# Editing a nanobody against a DUF177 domain-containing protein

Target, from an Acholeplasmataceae bacterium: MKWSLQQLHKHNGKPFSFSGTFNFEKEIENISDILGISEVEVEGIGRNVFEDDFKFDLHIRATLTLEDARTLEPVLYPLDLEVSEVFSTNPDNADAYFVEKNTIDLRPLVWECILLEKPMRIVKEEVTDN

Starting nanobody: QVQLVESGGGSVQAGGSLRLSCAASGSILLAGKMGWYRQAPGKQRELVAAIRLLGNTRYADFVKGRFTISRDNAKNTVYLQMNSLKPEDTAVYYCKARRPETVGKRDRYAYWGQGTQVTVSS

Modelled complex:
């Protein structure tokens, strides 16, 4: 799920859909309270919204295995996220994901969303109240 | 309650350097975006630099390689190294922190620091 801006502009402003998976098993090796992560499933729609600005709407599904803060036992923590983000080269778009090269790559954004959704502290009783 | 506390401002001569720091205090919050904004008297607040959790950075055009933003996620702290300072960089510098927009999630508040004065004399 990686495109050049030139590839994205070939859609002529029409929405395009995509799907795929990411593996983040290496990324969790340095995160002590994440014991495991499933394959991360992503479905999304992208479109050009203005000049070199591209909006992506993502549906991210995964399961984390976290450490219970009280018992230290494994706890499954399912993730089902809907995320909207704008990628931009425009200096005036302060809230967008900045495009540093001619390339949009969804991998860092997906990982960021997972890390931000992970609870700072988890206890199994709080998870089972879904 | 989250508080952003800026430090490192002050007065320097043109060509000098300052390093701003902004630390989150109170509740521990992992912010998806952190950044620096500035406001000179009579002007609108403007972006200086921003950084995402995993290091994606953004600089305003006027920075032109003079400033470097960085963050230490373990300390929930963002830094702005300002080199080759000019009198036009004189402003109050504000730290901002926010989470990315997640559909169905309501915790999208932006948090602002109180600001730190930077004065650059010619």
């Amino acid at each position: 799920m990686k495109w050049s801006l030139q590839q994205l502009h070939k859609h002529n402003g029409k929405p395009f859909s995509f799907s795929g998976t990411f593996n983040f098993e290496k990324e969790i090796e340095n995160i002590s309270d994440i014991l495991g992560i499933s394959e991360v499933e992503v479905e999304g729609i992208g479109r050009n919204v203005f000049e070199d600005d591209f909006k992506f709407d993502l549906h991210i599904r995964a399961t984390l295995t976290l450490e219970d803060a009280r018992t230290l036992e494994p706890v499954l923590y399912p993730l089902d996220l809907e995320v909207s983000e704008v990628f931009s080269t425009n200096p005036d778009n302060a809230d967008a994901y900045f495009v540093e090269k001619n390339t949009i790559d969804l991998r860092p954004l997906v990982w960021e969303c997972i890390l931000l959704e992970k609870p700072m502290r988890i206890v199994k009783e709080e998870v089972t109240d879904n | 309650q989250v508080q952003l506390v800026e430090s490192g401002g002050g007065s320097v001569q043109a060509g000098g350097s300052l390093r701003l720091s902004c630390a989150a205090s109170g509740s521990i919050l992992l912010a998806g975006k952190m950044g620096w904004y500035r406001q000179a008297p009579g002007k609108q607040r403007e972006l200086v630099a921003a950084i995402r959790l995993l290091g994606n950075t953004r600089y305003a055009d006027f920075v032109k390689g003079r400033f470097t933003i960085s963050r230490d996620n373990a300390k929930n702290t963002v830094y702005l190294q300002m080199n080759s300072l000019k009198p036009e960089d004189t402003a109050v510098y504000y730290c901002k922190a926010r989470r990315p927009e997640t559909v169905g999630k309501r915790d999208r508040y932006a948090y602002w620091g109180q600001g730190t004065q930077v004065t650059v004399s010619s």

The site has three parts. A target helix presents Trp111, Glu112, Leu115, Leu116 and Glu117, a loop runs from Pro91 through Asp95 to Phe98, and a strand spans Glu82 to Glu85. The nanobody meets them mainly through its three CDR loops.

Nothing here is measured in a lab: the structures are predicted, and every outcome rests on a computed interface score. Numbering is sequential along each chain, without an antibody scheme. Edits are always to the binder, and each trial is compared with the parent, the best design so far.

## The target loop and its acidic surroundings

Trial 1 is G32A+R58N+T102I. Binder Arg58 rests on target Pro91 and Phe98, while Gly32 grazes the helix and Thr102 the strand. The combination is predicted to be beneficial and becomes the parent. Asn58 keeps target Phe98 and hydrogen-bonds to the Pro91 backbone, Ile102 lies against target Glu117, and Ala32 stays marginal. The new bond or the added packing may help, but neither is isolated.

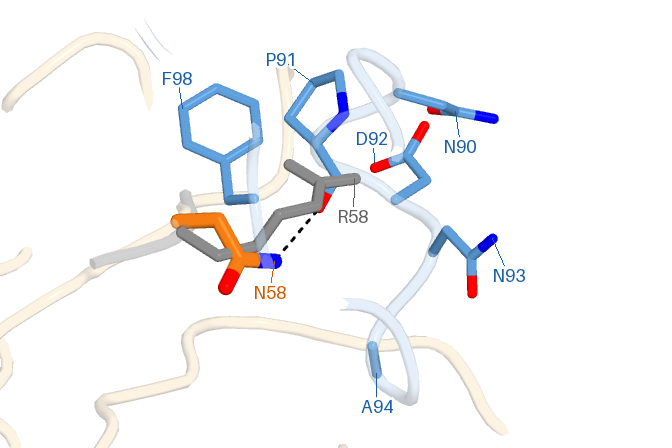
R58N near target Pro91 and Phe98, with the old side chain gray, the new one orange and target residues blue. Throughout, dashed lines are the polar contacts of just the one model drawn; some don't hold up in repeat predictions, and the text doesn't count them.

Trial 2 is R52T+R99L. In CDR2, Arg52 forms salt bridges with target Glu85 and Glu112 and leans on Tyr97. In CDR3, Arg99 contacts target Leu116 and bonds to its backbone. The variant is expected to be a much weaker binder and is dropped. The model cannot place it confidently, so its contacts are unknown. Losing two positive charges against an acidic site is a plausible cause.

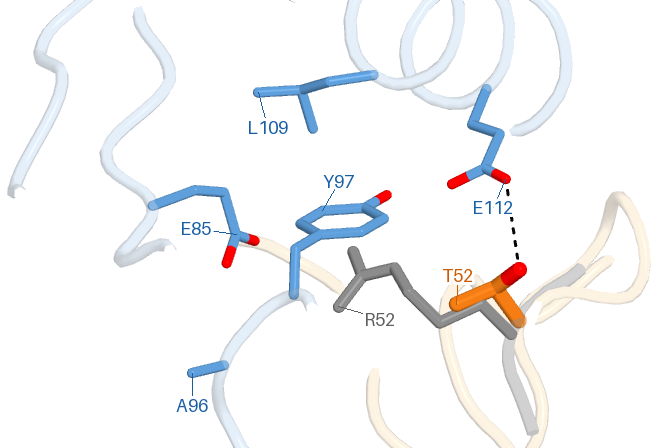
R52T with target Glu85, Tyr97 and Glu112.

Trial 3 makes R98K, where the binder's arginine bridges target Glu85 and Asp95. The edit is predicted to be neutral, and the parent stays. Lysine loses both salt bridges but touches Asp95 and bonds to its backbone, which may compensate.

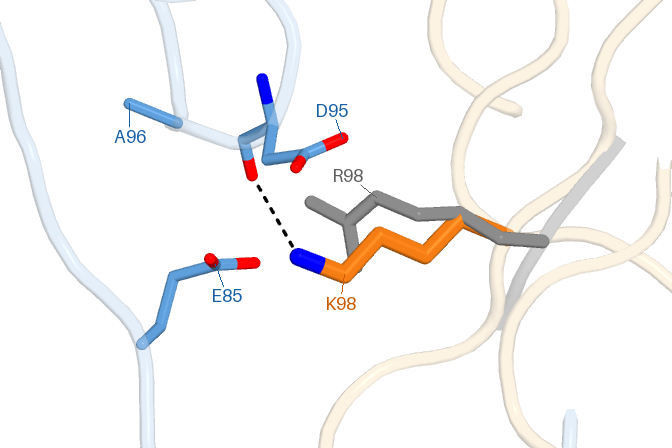
R98K beside target Glu85 and Asp95.

## CDR1 and CDR2 along the helix

Trial 4 is L30R+E101Q. Binder Leu30 only brushes target Leu115 and Leu116, and Glu101 pairs backbone to backbone with target Ser84. Superior by the score, this design is the new parent. Arg30 bonds to the target's Leu115 backbone and reaches Met120, despite the like charge of nearby Lys118. Gln101 keeps the backbone pairing. Arginine's reach and the removal of a negative charge near the acidic strand could both contribute.

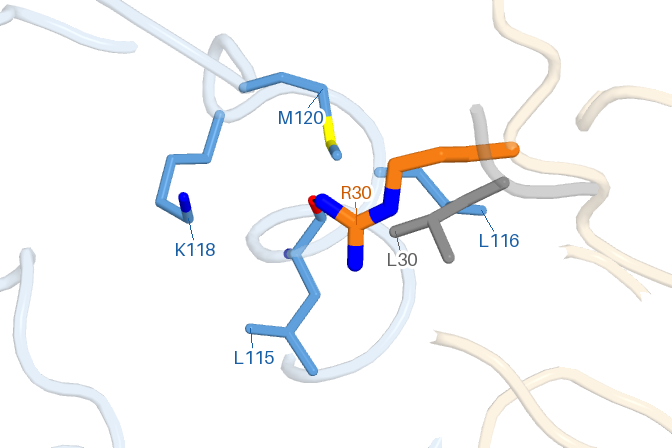
L30R among target Leu115, Leu116, Lys118 and Met120.

Trial 5 tests L53Y, at a CDR2 leucine lying across target Glu112, Leu115 and Leu116. A stronger binder is expected, and the edit is carried forward. Tyrosine touches the same residues, while binder Arg30 gains packing and a backbone bond with target Leu116. The broad ring probably covers this part of the helix better and may steady CDR1.

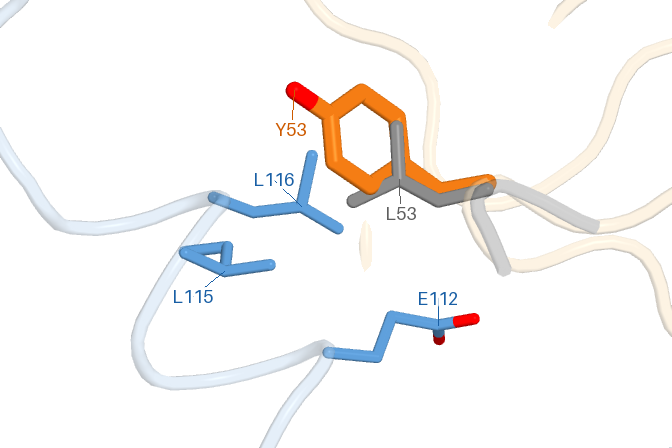
L53Y against target Glu112, Leu115 and Leu116.

Trial 6 is A32H, at a CDR1 alanine just within reach of target Glu112 and Leu116. It is predicted to be strongly deleterious and is discarded. Histidine contacts both and hydrogen-bonds to Glu112, but binder Arg30, Lys33 and Asn56 each lose a contact. The ring likely crowds a space better suited to a small residue.

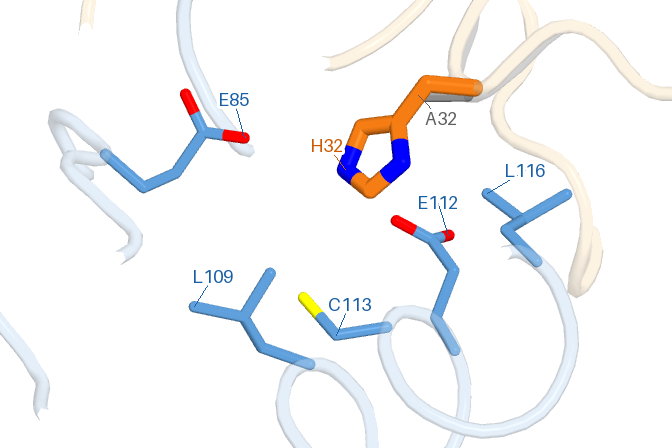
A32H near target Glu112 and Leu116.

## Tyr97, Phe98 and the flanking contacts

Trial 7 is N56Q+Y59L. Binder Asn56 sits on target Tyr97 and Phe98 and bonds to the Phe98 backbone, whereas Tyr59 hardly reaches target Pro91. The pair is inferior by the score and is not kept. Gln56 retains the bond and Tyr97 but no longer packs against Phe98, and Leu59 remains peripheral. Binder Lys33 and Leu47 also lose contacts with the target loop, so either edit may disturb the fit there.

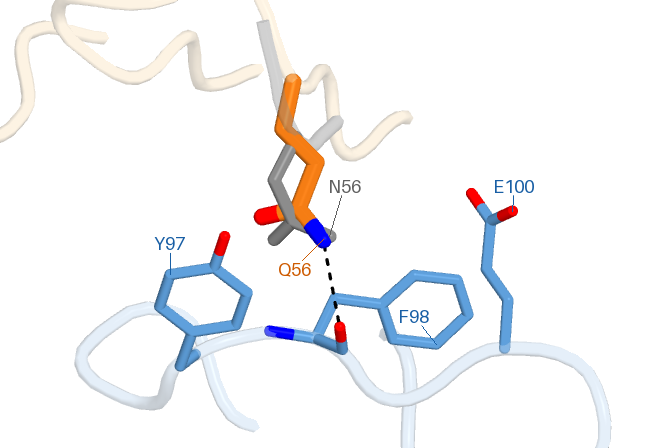
N56Q beside target Tyr97 and Phe98.

Trial 8 combines R30I+R98K. Binder Arg30 now bonds to the backbone of target Leu115, Leu116 and Lys118, and Arg98 engages target Glu85 and Asp95. The prediction is a much weaker binder, so the parent stands. Ile30 still touches target Leu116 and Met120, but its side chain cannot hydrogen-bond. Lys98 keeps only a salt bridge to Asp95. Since R98K alone is neutral in trial 3, R30I is the likelier cause, although the parents differ.

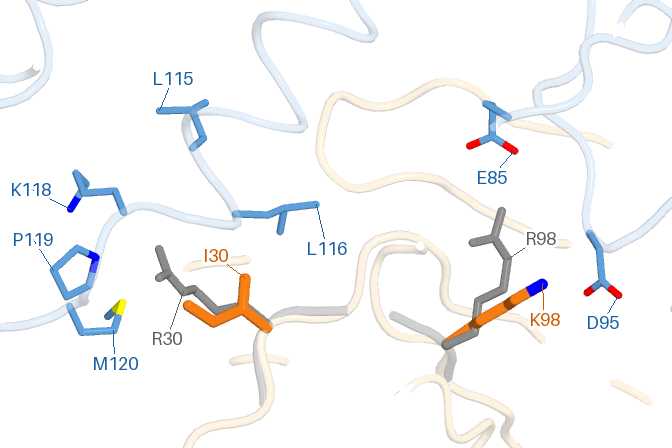
R30I+R98K with target Leu115, Leu116, Lys118, Met120, Glu85 and Asp95.

Trial 9 is R52Y+N56T+T57E, all in CDR2. Arg52 holds the two target glutamates, Asn56 holds target Tyr97 and Phe98, and Thr57 skims target Phe98 and Glu100. The set is far inferior by the score and is set aside. The binder shifts position, with Tyr52 against target Tyr97, Pro108 and Glu112 but without the salt bridges. Thr56 loses the backbone bond, and Glu57 puts a negative charge near target Glu100. Any of these could be costly.

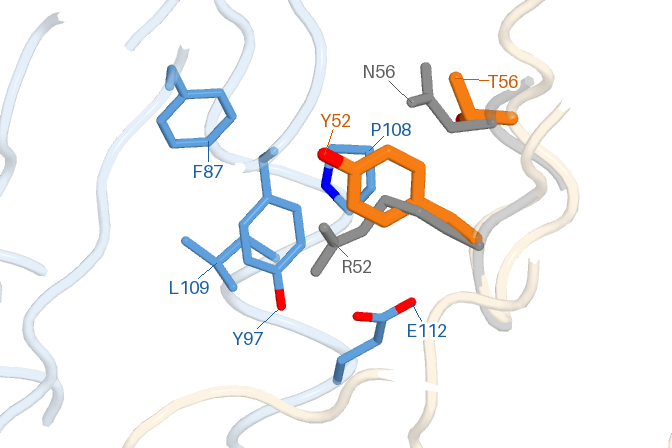
R52Y+N56T near target Tyr97, Pro108 and Glu112, with the old binder laid onto the new pose.

## CDR3 and CDR2 between helix, strand and loop

Trial 10 is P100L+V103K. Binder Pro100 touches target Leu116, and Val103 contacts target Glu82 and pairs with its backbone. The edits are predicted to be beneficial, and both pass into the parent. Leu100 reaches target Cys113 as well as Leu116, while Lys103 repeats valine's contacts. Binder Arg52 and Leu54 also gain contacts with target Glu112. Better filling of the hydrophobic space beside the helix is a plausible reason.

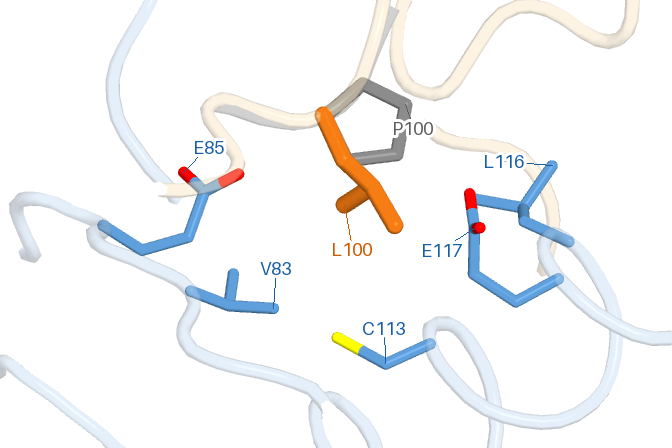
P100L near target Val83, Cys113 and Leu116.

Trial 11 is A50D+L100I. Binder Ala50 lightly touches target Ala94, and Leu100 lies on target Cys113 and Leu116. This pair is expected to bind far more weakly and goes no further. Ile100 adds target Val83 and Glu112, yet binder Lys33 and Leu47 lose packing on the loop. Asp50 gains nothing and may be repelled by target Asp92 and Asp95. Isoleucine's different branching could also matter.

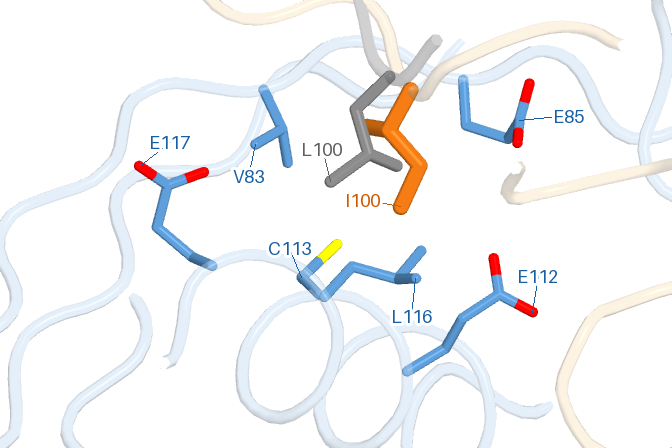
L100I among target Val83, Glu112, Cys113 and Leu116.

Trial 12 is R52Y+T57S+Y109G. Binder Arg52 bridges target Glu85 and Glu112, Thr57 is peripheral, and Tyr109 grazes target Asp95. The predicted effect is strongly deleterious, leaving the parent in place. Tyr52 hydrogen-bonds to target Glu85 and the Tyr97 backbone, but cannot form salt bridges. Ser57 stays marginal, Gly109 has no lasting contact, and binder Arg98 loses its bonds to target Asp95. Losing charge pairs likely hurts, and glycine may loosen CDR3.

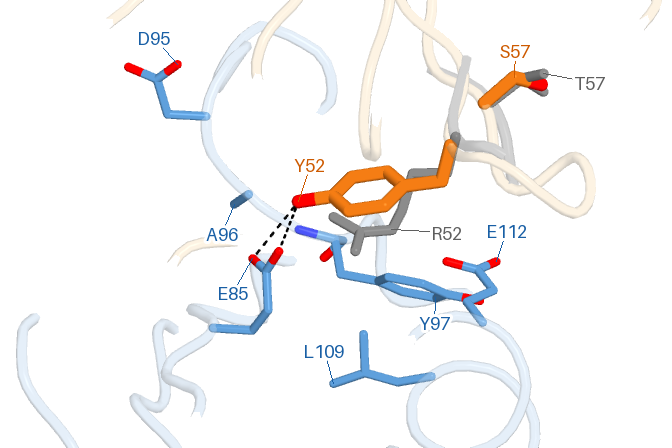
R52Y+T57S with target Glu85, Tyr97 and Glu112.

Trial 13 is A31Y+Y53F+L100V. All three binder residues meet target Leu116, Ala31 only faintly. Tyr53 also covers target Glu112 and Leu115, and Leu100 touches Cys113. By the score the variant is far inferior, and it is dropped. Tyr31 settles on target Leu115 and Leu116, Phe53 keeps only Leu115, and Val100 trades Leu116 for Leu109. The new CDR1 ring may displace its neighbours, but the edits cannot be separated.

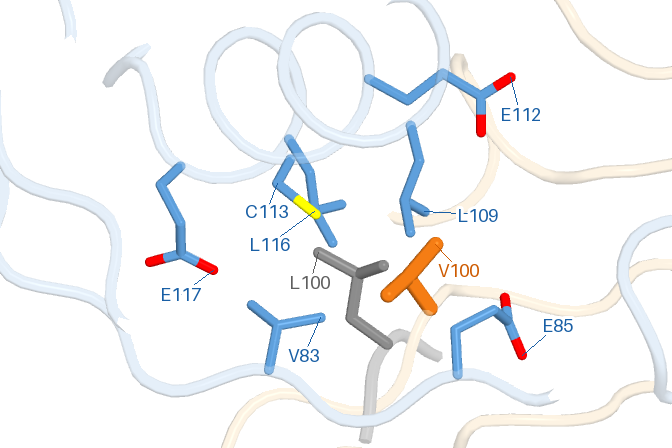
L100V near target Leu109, Cys113 and Leu116.

Trial 14 makes N58S, where the binder's asparagine bonds to the target's Pro91 backbone and touches Pro91 and Phe98. The score is essentially unchanged, and Asn58 stays. Serine reproduces these contacts, suggesting that either small polar side chain serves.

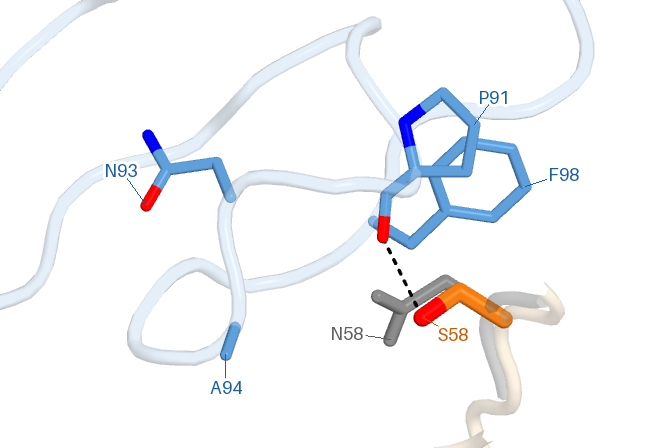
N58S beside target Pro91 and Phe98.

Trial 15 is K103L, at the CDR3 lysine lying along target Glu82. It is predicted to be neutral, so lysine remains. Leucine keeps the packing and backbone pairing, as valine does. The charge seems dispensable, which points indirectly to P100L as the source of the gain in trial 10.

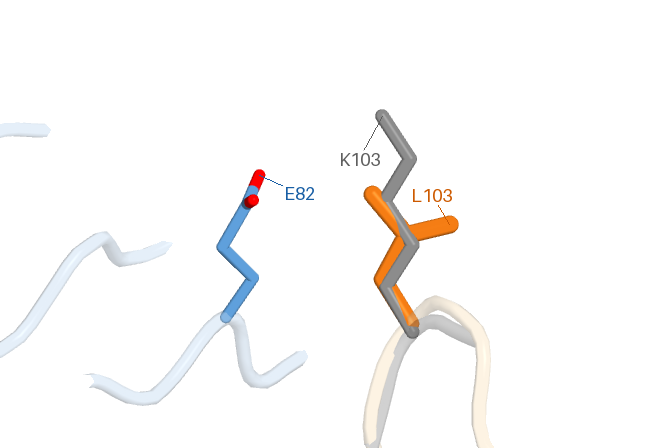
K103L against target Glu82.

## What the target wants

The best design comes from trial 10 and is expected to be a much stronger binder than the start, with a confidently predicted interface. It carries L30R+G32A+L53Y+R58N+P100L+E101Q+T102I+V103K.

Its sequence: QVQLVESGGGSVQAGGSLRLSCAASGSILRAAKMGWYRQAPGKQRELVAAIRYLGNTNYADFVKGRFTISRDNAKNTVYLQMNSLKPEDTAVYYCKARRLQIKGKRDRYAYWGQGTQVTVSS

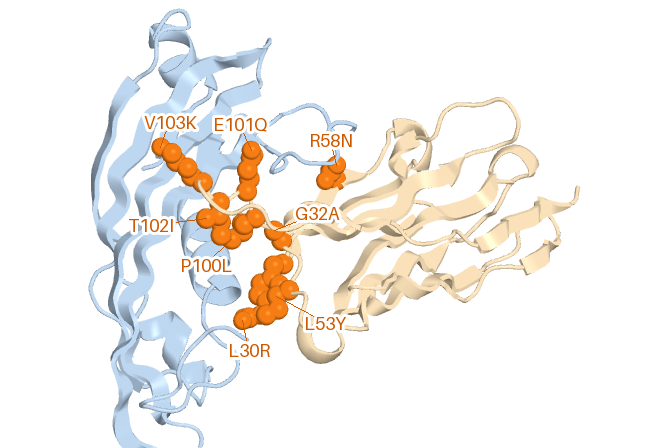
The whole final complex, with the target pale blue, the binder pale orange and side chains that differ from the start as orange spheres.

The predictions favor positive charge facing the acidic residues. Binder Arg52 bridges target Glu85 and Glu112, and every variant lacking it scores far lower, though each carries other edits too. Binder Lys96 and Arg98 meet target Asp95, and Lys105 meets Glu117.

Along the helix, they favor tyrosine at binder position 53, leucine at 100, and arginine at 30 to reach the target backbone. Against the loop, they favor keeping Asn56 and a small polar residue at 58. Binder positions 101 and 103 hold the strand through their backbones, and 103 accepts lysine or leucine.

The clearest thing to avoid is bulk at binder position 32. Less certain, because they appear only in combinations, are a large ring at 31, acids at 50 or 57, isoleucine or valine at 100, and glycine at 109. Extra contacts at one position seem worth little when binder Arg30 or Lys33 loses its hold on the target.